Minibinder design against a Methanolacinia low molecular weight protein-tyrosine phosphatase

The target is a low molecular weight protein-tyrosine phosphatase from Methanolacinia, or possibly one domain of it.

Target sequence: MRIVNENRSVLFICTHNSVRSFMAEYIGRSKYPDIVFRSAGIYPLEPDPAAGAVLKEEGIDTGDHRPSTIGSYSGDCFDLIVFMCPHAMRNAYSLPKSKEILLHEISVPAGGTGNLSGFRELRDSLKVFIDEIAETIRI

The site runs from a helix bearing Met89 and Arg90, through the Ala92–Lys99 loop and the Glu100–His104 strand, to a helix bearing Phe129, Glu132 and Ile133. Phe83, Ser74 and Gly75 also contribute. The binder has 74 residues and meets this surface with its N-terminal loop and first two helices.

Starting binder: MSYRRLSDSEFYDLIYRQLESVVRVLPGDPEAAEKAFENLEEIAEKFAKKYGNQKLLEEIKKLIEEKIKEYLSQ

Co-folded model of the target and the binder:
Amino acid sequence: MRIVNENRSVLFICTHNSVRSFMAEYIGRSKYPDIVFRSAGIYPLEPDPAAGAVLKEEGIDTGDHRPSTIGSYSGDCFDLIVFMCPHAMRNAYSLPKSKEILLHEISVPAGGTGNLSGFRELRDSLKVFIDEIAETIRI
Amino acid sequence: MSYRRLSDSEFYDLIYRQLESVVRVLPGDPEAAEKAFENLEEIAEKFAKKYGNQKLLEEIKKLIEEKIKEYLSQ
């Protein structure tokens, strides 16, 4: 029987919580249900429909997502905070407690719902990244 | 690896910007400000412990003390 460390937690932060941090949260929740994944934006907006669509292609349900500010987590403690762009890092305030902070600079694909190819590439890149950080924080 | 740690200077900048935001944004909410200062000190302690830079931690603690004084002088 394998013992899983159920209280490890990650907060992804990008500017709008509509593409990068949104996708990272839900990919993480799908692949590593034993890790708590959350996301936030500096100026939260509704999810980009293309981001949701490429997650749905893999059976990932994002219907419970609500755009969130960093402040909504002020009482929490995370094992890891990941800034996904320098703009978010420069403009964040009221960070919750965290054991570690990382920068994973990644771009939003050009275009909207019509450019699913770029969003699939982003999804696949995020899978690799999520595997890397999950391996790190479980140790 | 697709991600990296913050450099010492990037980390110092992050803490500095967080502290400036506390002073500018929370002048009427001393409980929220106190919590923010405590969180930032803990973040700095974890960073310094993980990456072996006690000198950086002492610089950041001094910065936090200066910003608390600035906050209280408002």

All structures and binding effects here are predictions from computer-generated interfaces, not measurements. Each round mutates the baseline, the best design up to that point.

Round 1. M1S/E42S outperforms the starting design in silico by a wide margin and becomes the baseline. Binder position 42, in helix 2, gives up a salt bridge to target Lys97 but still lies against it, while position 1 only grazes Glu132 before and after. Nearby, binder Asn39 gains a hydrogen bond to the Ser74 backbone and contact with Pro96, and Ile43 reaches Leu95. The smaller serine may let helix 2 sit closer, though neither mutation is tested alone.

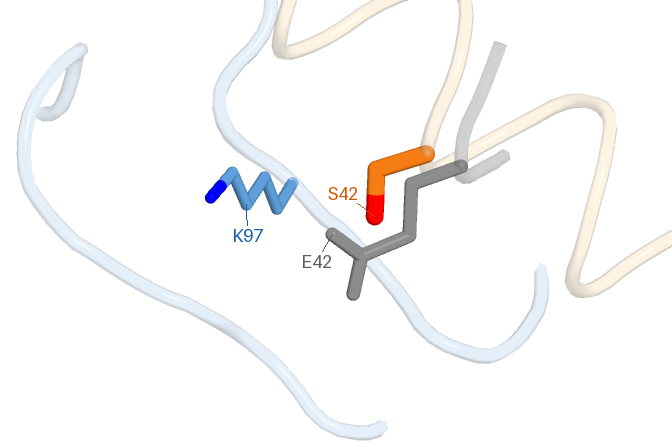
E42S beside target Lys97, with the old side chain in gray, the new one in orange and target residues in blue. Only one of the repeated predictions is pictured each time, with dashes for its possible hydrogen bonds; the text counts only contacts that most of the models share.

Round 2. K46P/Y51W ranks worse and is dropped. In helix 2, Pro46 loses most of the lysine's contact with target Lys99, and Trp51 loses the tyrosine's hydrogen bond to Glu100. Binder Ser2 also lets go of His104 and Glu132. Proline tends to disrupt helices and tryptophan lacks the hydroxyl, so either could be responsible.

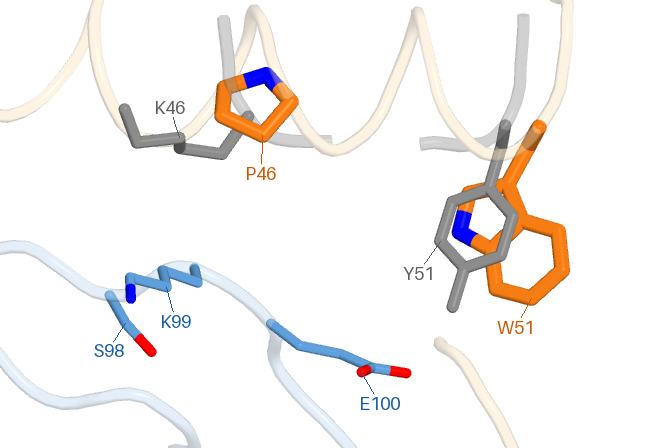
K46P/Y51W with target Ser98, Lys99 and Glu100.

Round 3. With R17Y/N39Q/Y51N, predicted binding is sharply reduced. The variant cannot be placed reliably on the target, so its contacts are unknown. In the baseline, binder Arg17 rests against target Arg90, Asn39 hydrogen-bonds to the backbone of Ser74 and Leu95, and Tyr51 bonds to Glu100. Disturbing these separate anchors together may be too much.

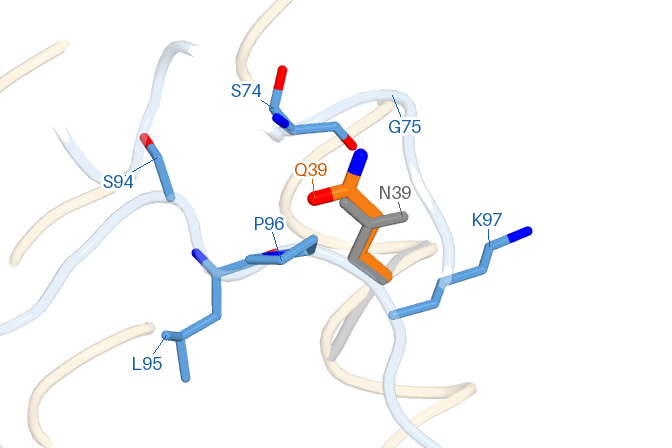
N39Q, laid onto the earlier design's pose, with target Ser74, Leu95, Pro96 and Lys97.

Round 4. R4E/R17L/K46R is expected to be a much weaker binder. Leu17 and Arg46 keep their predecessors' contacts with target Arg90 and Lys99. The clearer change is in the binder's N-terminal loop, where Glu4 loses the backbone-to-backbone hydrogen bond that Arg4 makes with Leu103, and Leu6 leaves Met89. This suggests the loop slips from the target strand, but no mutation can be singled out.

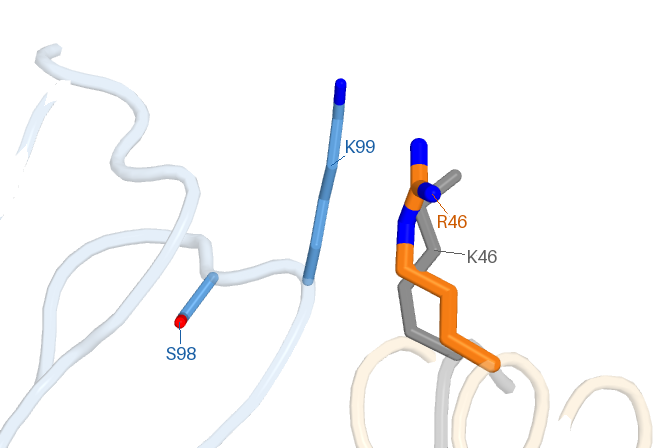
K46R with target Ser98 and Lys99.

Round 5. L14N/K50N underperforms in silico. Binder Leu14, in helix 1, sits against the hydrophobic patch of target Phe83, Leu95 and Ile101, and asparagine trades that for a hydrogen bond to the Met89 backbone. Asn50 replaces the salt bridge to Glu100 with hydrogen bonds to Glu100 and the Lys99 backbone. The new bonds apparently do not repay the lost packing and charge pairing.

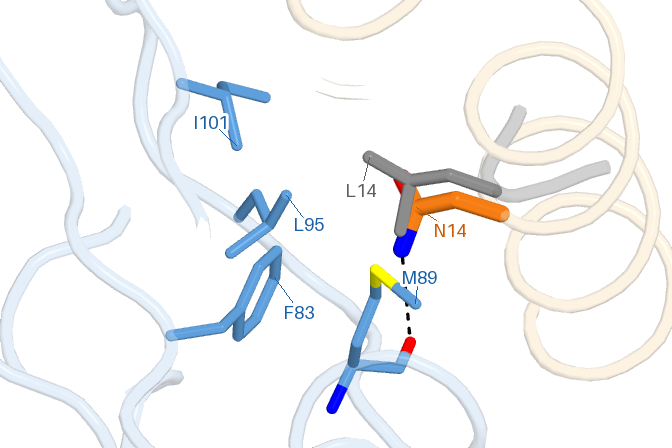
L14N with target Phe83, Met89, Leu95 and Ile101.

Round 6. R4Y/S42E ranks far worse. Glu42 restores the salt bridge to target Lys97, but Tyr4 loses the backbone bond to Leu103, and binder Tyr3 loses Ile133. That bond disappears with both glutamate and tyrosine at position 4, so the side chain may influence how the backbone lies. The salt bridge is not enough to rescue the pair.

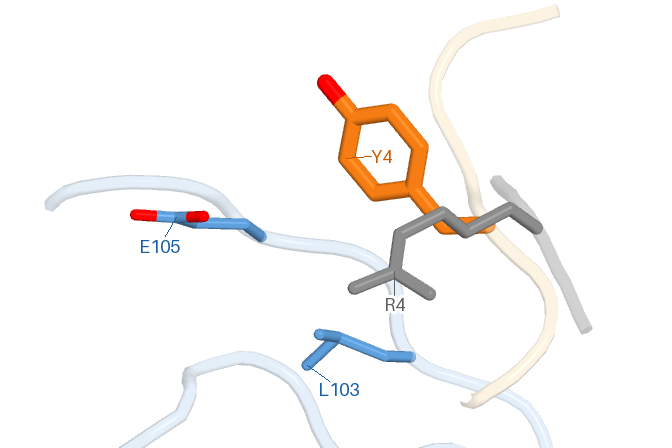
R4Y with target Leu103 and Glu105.

Round 7. S2Y/K46L/Y51R greatly reduces predicted binding. Tyr2 lacks the serine's hydrogen bonds to target His104 and Glu132, and Leu46 leaves Lys99. Binder Arg51 and Arg5 form salt bridges with Glu100, but Tyr3 loses its bond to Thr136, Leu14 loses Ile101, and Asn39 releases the Leu95 backbone. The added charge pairs seem unable to offset such widespread loosening.

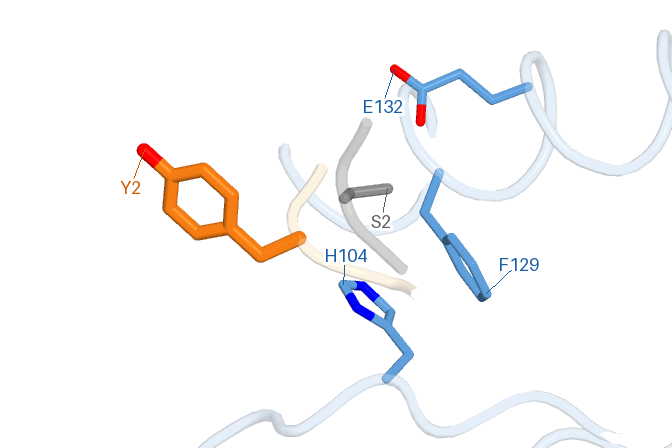
S2Y with target His104, Phe129 and Glu132.

Round 8. R5S/K35N is expected to be a weaker binder. Loop position 5 only brushes the target strand with either residue. In helix 2, Asn35 removes a positive charge near target Lys97 and bonds to the Ser74 backbone, which looks favorable. The cost may lie elsewhere, since binder Ser2 loses its bonds to Glu132 and Leu14 loses Ile101.

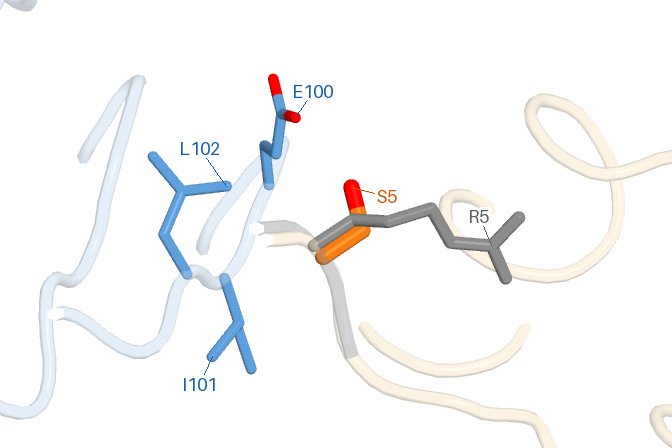
R5S with target Glu100, Ile101 and Leu102.

Round 9. R4E/F11M/K50E underperforms badly in silico, and no dependable binding mode emerges. Glu50 would put a negative charge where lysine pairs with target Glu100, and Glu4 replaces the residue bonded to Leu103. Binder Phe11 only skims Ile101, though it may support the fold. Charge repulsion is a plausible contributor.

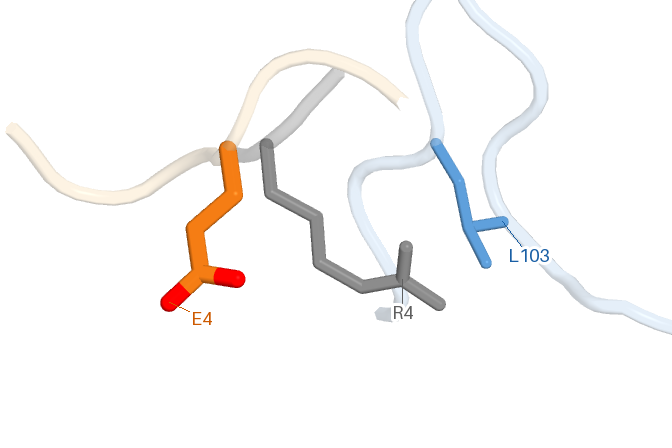
R4E with target Leu103.

Round 10. For S2Q/F11R, predicted binding is strongly reduced. Gln2 loses the serine's hydrogen bonds and binder Tyr3 loses its bond to target Thr136, although Ser1 picks up Glu132 and Arg5 pairs with Glu100. Arg11 finds no lasting partner on the target. Replacing an aromatic residue in helix 1 with a charged one may unsettle the binder itself, which these contacts would not show.

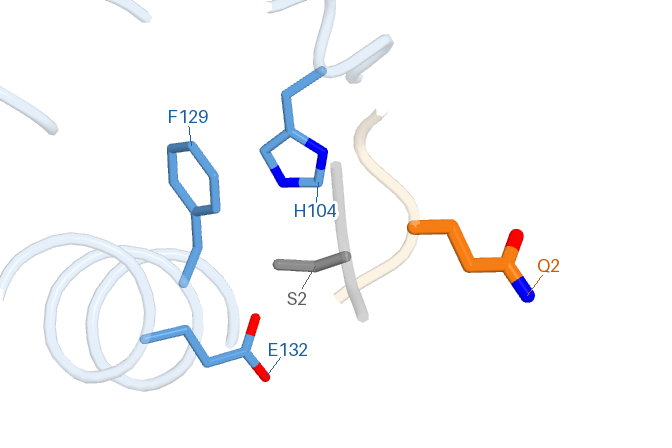
S2Q with target His104, Phe129 and Glu132.

Round 11. S2R ranks better and is carried forward. Arg2 makes only glancing contact with target Leu103 and His104, and the Tyr3–Thr136 and Leu14–Ile101 contacts disappear. However, binder Ser1 now lies against Phe129 and hydrogen-bonds to Glu132 through both backbone and side chain. The gain may come from this reseated N-terminus, perhaps helped by positive charge near Glu132. Losing the Ser2 bonds is therefore unlikely to explain rounds 7 and 10 by itself.

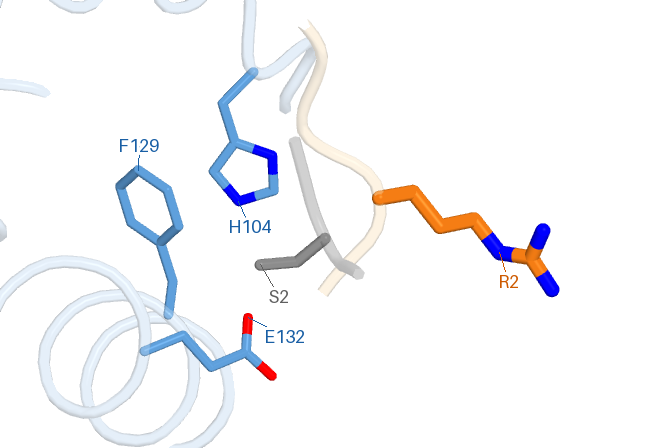
S2R with target His104, Phe129 and Glu132.

Round 12. L6D/Y51F ranks far below the new baseline. Its position on the target is too uncertain to read contacts from. Asp6 would bring a charge to where leucine lies against target Met89 and Ile101, and Phe51 lacks the hydroxyl that bonds to Glu100. Both are plausible liabilities.

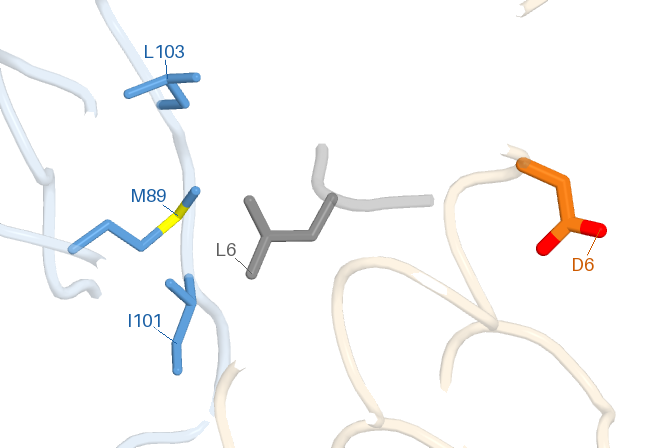
L6D, laid onto the earlier design's pose, with target Met89, Ile101 and Leu103.

Round 13. N39W underperforms in silico. Tryptophan keeps contact with target Pro96 and Lys97 and bonds to the Ser98 backbone, but forfeits the asparagine's bonds to the backbone of Ser74 and Leu95. Binder Ser42 and Ile43 both come away from Lys97. The bulky ring probably displaces helix 2, outweighing new contacts from binder Leu6, Glu10 and Leu14.

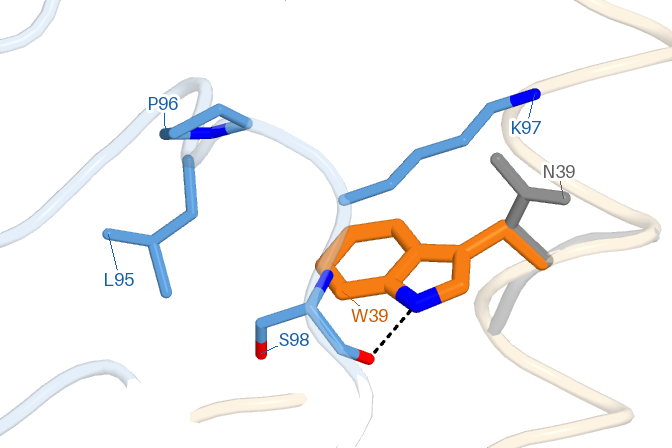
N39W, with the old binder laid onto the new pose, beside target Leu95, Pro96, Lys97 and Ser98.

Round 14. Q18N/V25I/K35Q improves predicted binding, and all three mutations join the baseline. In helix 1, the shorter Asn18 keeps the hydrogen bond to the target Ala92 backbone, adds one to the Ser94 backbone and stays against Tyr93 and Leu95. Gln35 removes the like charge near Lys97, position 25 has no persistent target contact either way, and binder Leu6 regains Leu102. The added bond and reduced repulsion could both help, although round 8 also removes that charge without a net gain.

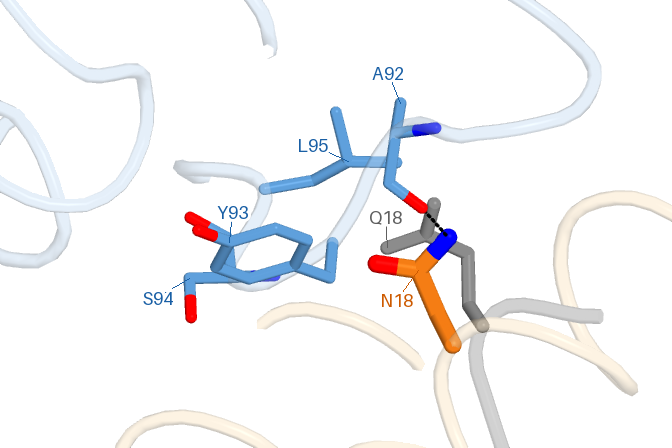
Q18N with target Ala92, Tyr93, Ser94 and Leu95.

Round 15. Y3H/E38D is expected to be a weaker binder. His3 keeps the tyrosine's contacts with target Leu102, His104, Phe129 and Glu132 but no longer reaches Ile133, and binder Ser1 detaches from Phe129. In helix 2, Asp38 forms a salt bridge with Lys97, which the glutamate hardly contacts. That pairing apparently cannot make up for a looser N-terminus.

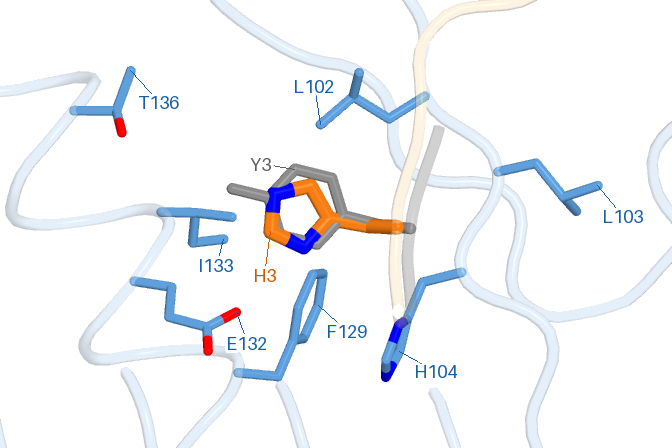
Y3H with target Leu102, His104, Phe129, Glu132 and Ile133.

Round 16. L14I/R17D ranks much worse. Ile14 shifts from target Phe83 and Leu95 to Met89, so hydrophobicity alone does not preserve the leucine's fit. Asp17 might be expected to attract target Arg90, yet it loses the arginine's packing and its hydrogen bond to that residue's backbone. Binder Ser1 also loses part of its hold. Reach and shape may matter more here than opposite charges.

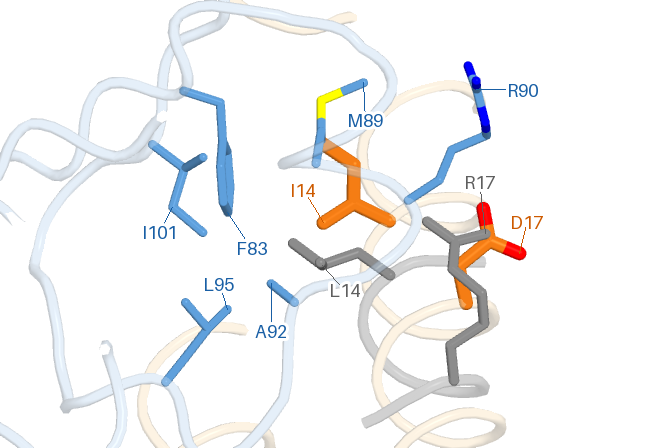
L14I/R17D with target Phe83, Met89, Arg90 and Leu95.

Round 17. Y3H alone reduces predicted binding. Histidine retains target Leu102, His104 and Phe129 but loses Glu132 and Ile133. Binder Ser1 also loses its bond to the Phe129 backbone, and Leu6 loses Leu102. The smaller, more polar ring probably fills the space between strand and helix less well, which could also account for round 15.

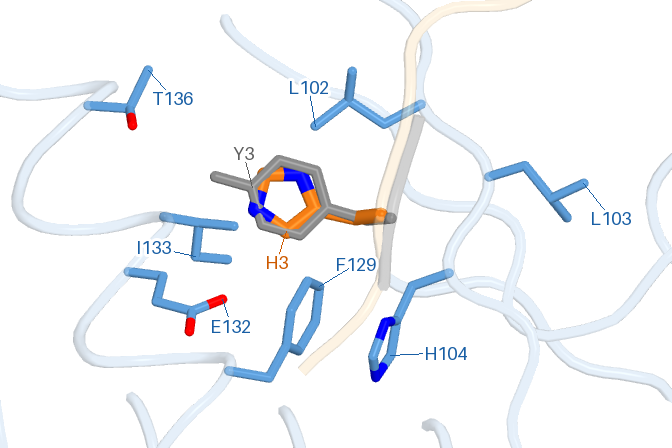
Y3H with target Leu102, His104, Phe129, Glu132 and Ile133.

Round 18. N39D/I43Q/K50R underperforms in silico by a large margin. Asp39 lacks the amide hydrogen-bond donor and loses the bonds to the target Ser74 and Leu95 backbone. Gln43 exchanges packing against Leu95 and Lys97 for hydrogen bonds to Ser98. Arg50 keeps the Glu100 salt bridge and adds a bond to the Lys99 backbone, so positions 39 and 43 are the likelier culprits.

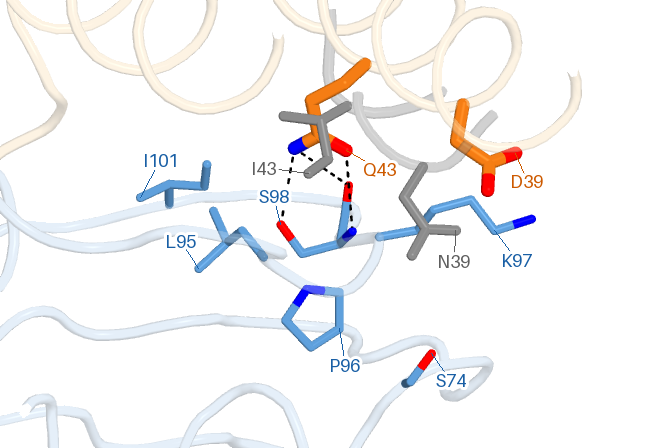
N39D/I43Q with target Ser74, Leu95, Pro96, Lys97 and Ser98.

The best design overall comes from round 14 and carries M1S/S2R/Q18N/V25I/K35Q/E42S. It ranks far better than the start, and its interface is predicted with confidence.

Final binder: SRYRRLSDSEFYDLIYRNLESVVRILPGDPEAAEQAFENLESIAEKFAKKYGNQKLLEEIKKLIEEKIKEYLSQ

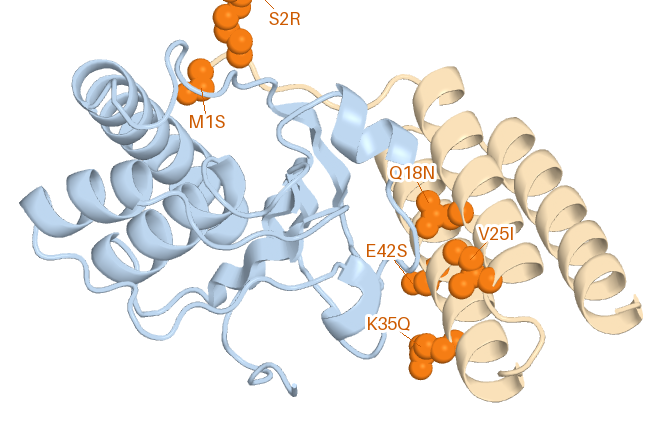
The final complex, with the target in pale blue, the binder in pale orange and side chains that differ from the start as orange spheres.

The predictions favor an N-terminal loop fitted closely to the target's strand and adjoining helix. Binder Ser1 bonds to Phe129 and Glu132, arginine outranks serine at position 2, and position 3 prefers the larger tyrosine ring to histidine. Arg4 pairs its backbone with Leu103, and Leu6 covers Met89, Ile101 and Leu102.

In helix 1, the favored design has leucine at position 14 against target Phe83 and Leu95, a long arginine at 17 along Arg90, and a short amide at 18 bonding to the loop backbone. In helix 2 it has asparagine at 39 for further backbone bonds, a small residue at 42 and a hydrophobic one at 43. Lys46 lies along target Lys99, while a positive charge at 50 and the Tyr51 hydroxyl engage Glu100.

The predictions disfavor bulk at position 39 and, with less certainty because the mutations come in combination, replacing Arg4, putting polar residues at 6, 14 or 43, or placing an acid opposite Glu100. Added salt bridges to Lys97 or Glu100 do not rescue the variants that gain them, so the modelled interface appears to depend more on close packing and backbone hydrogen bonds.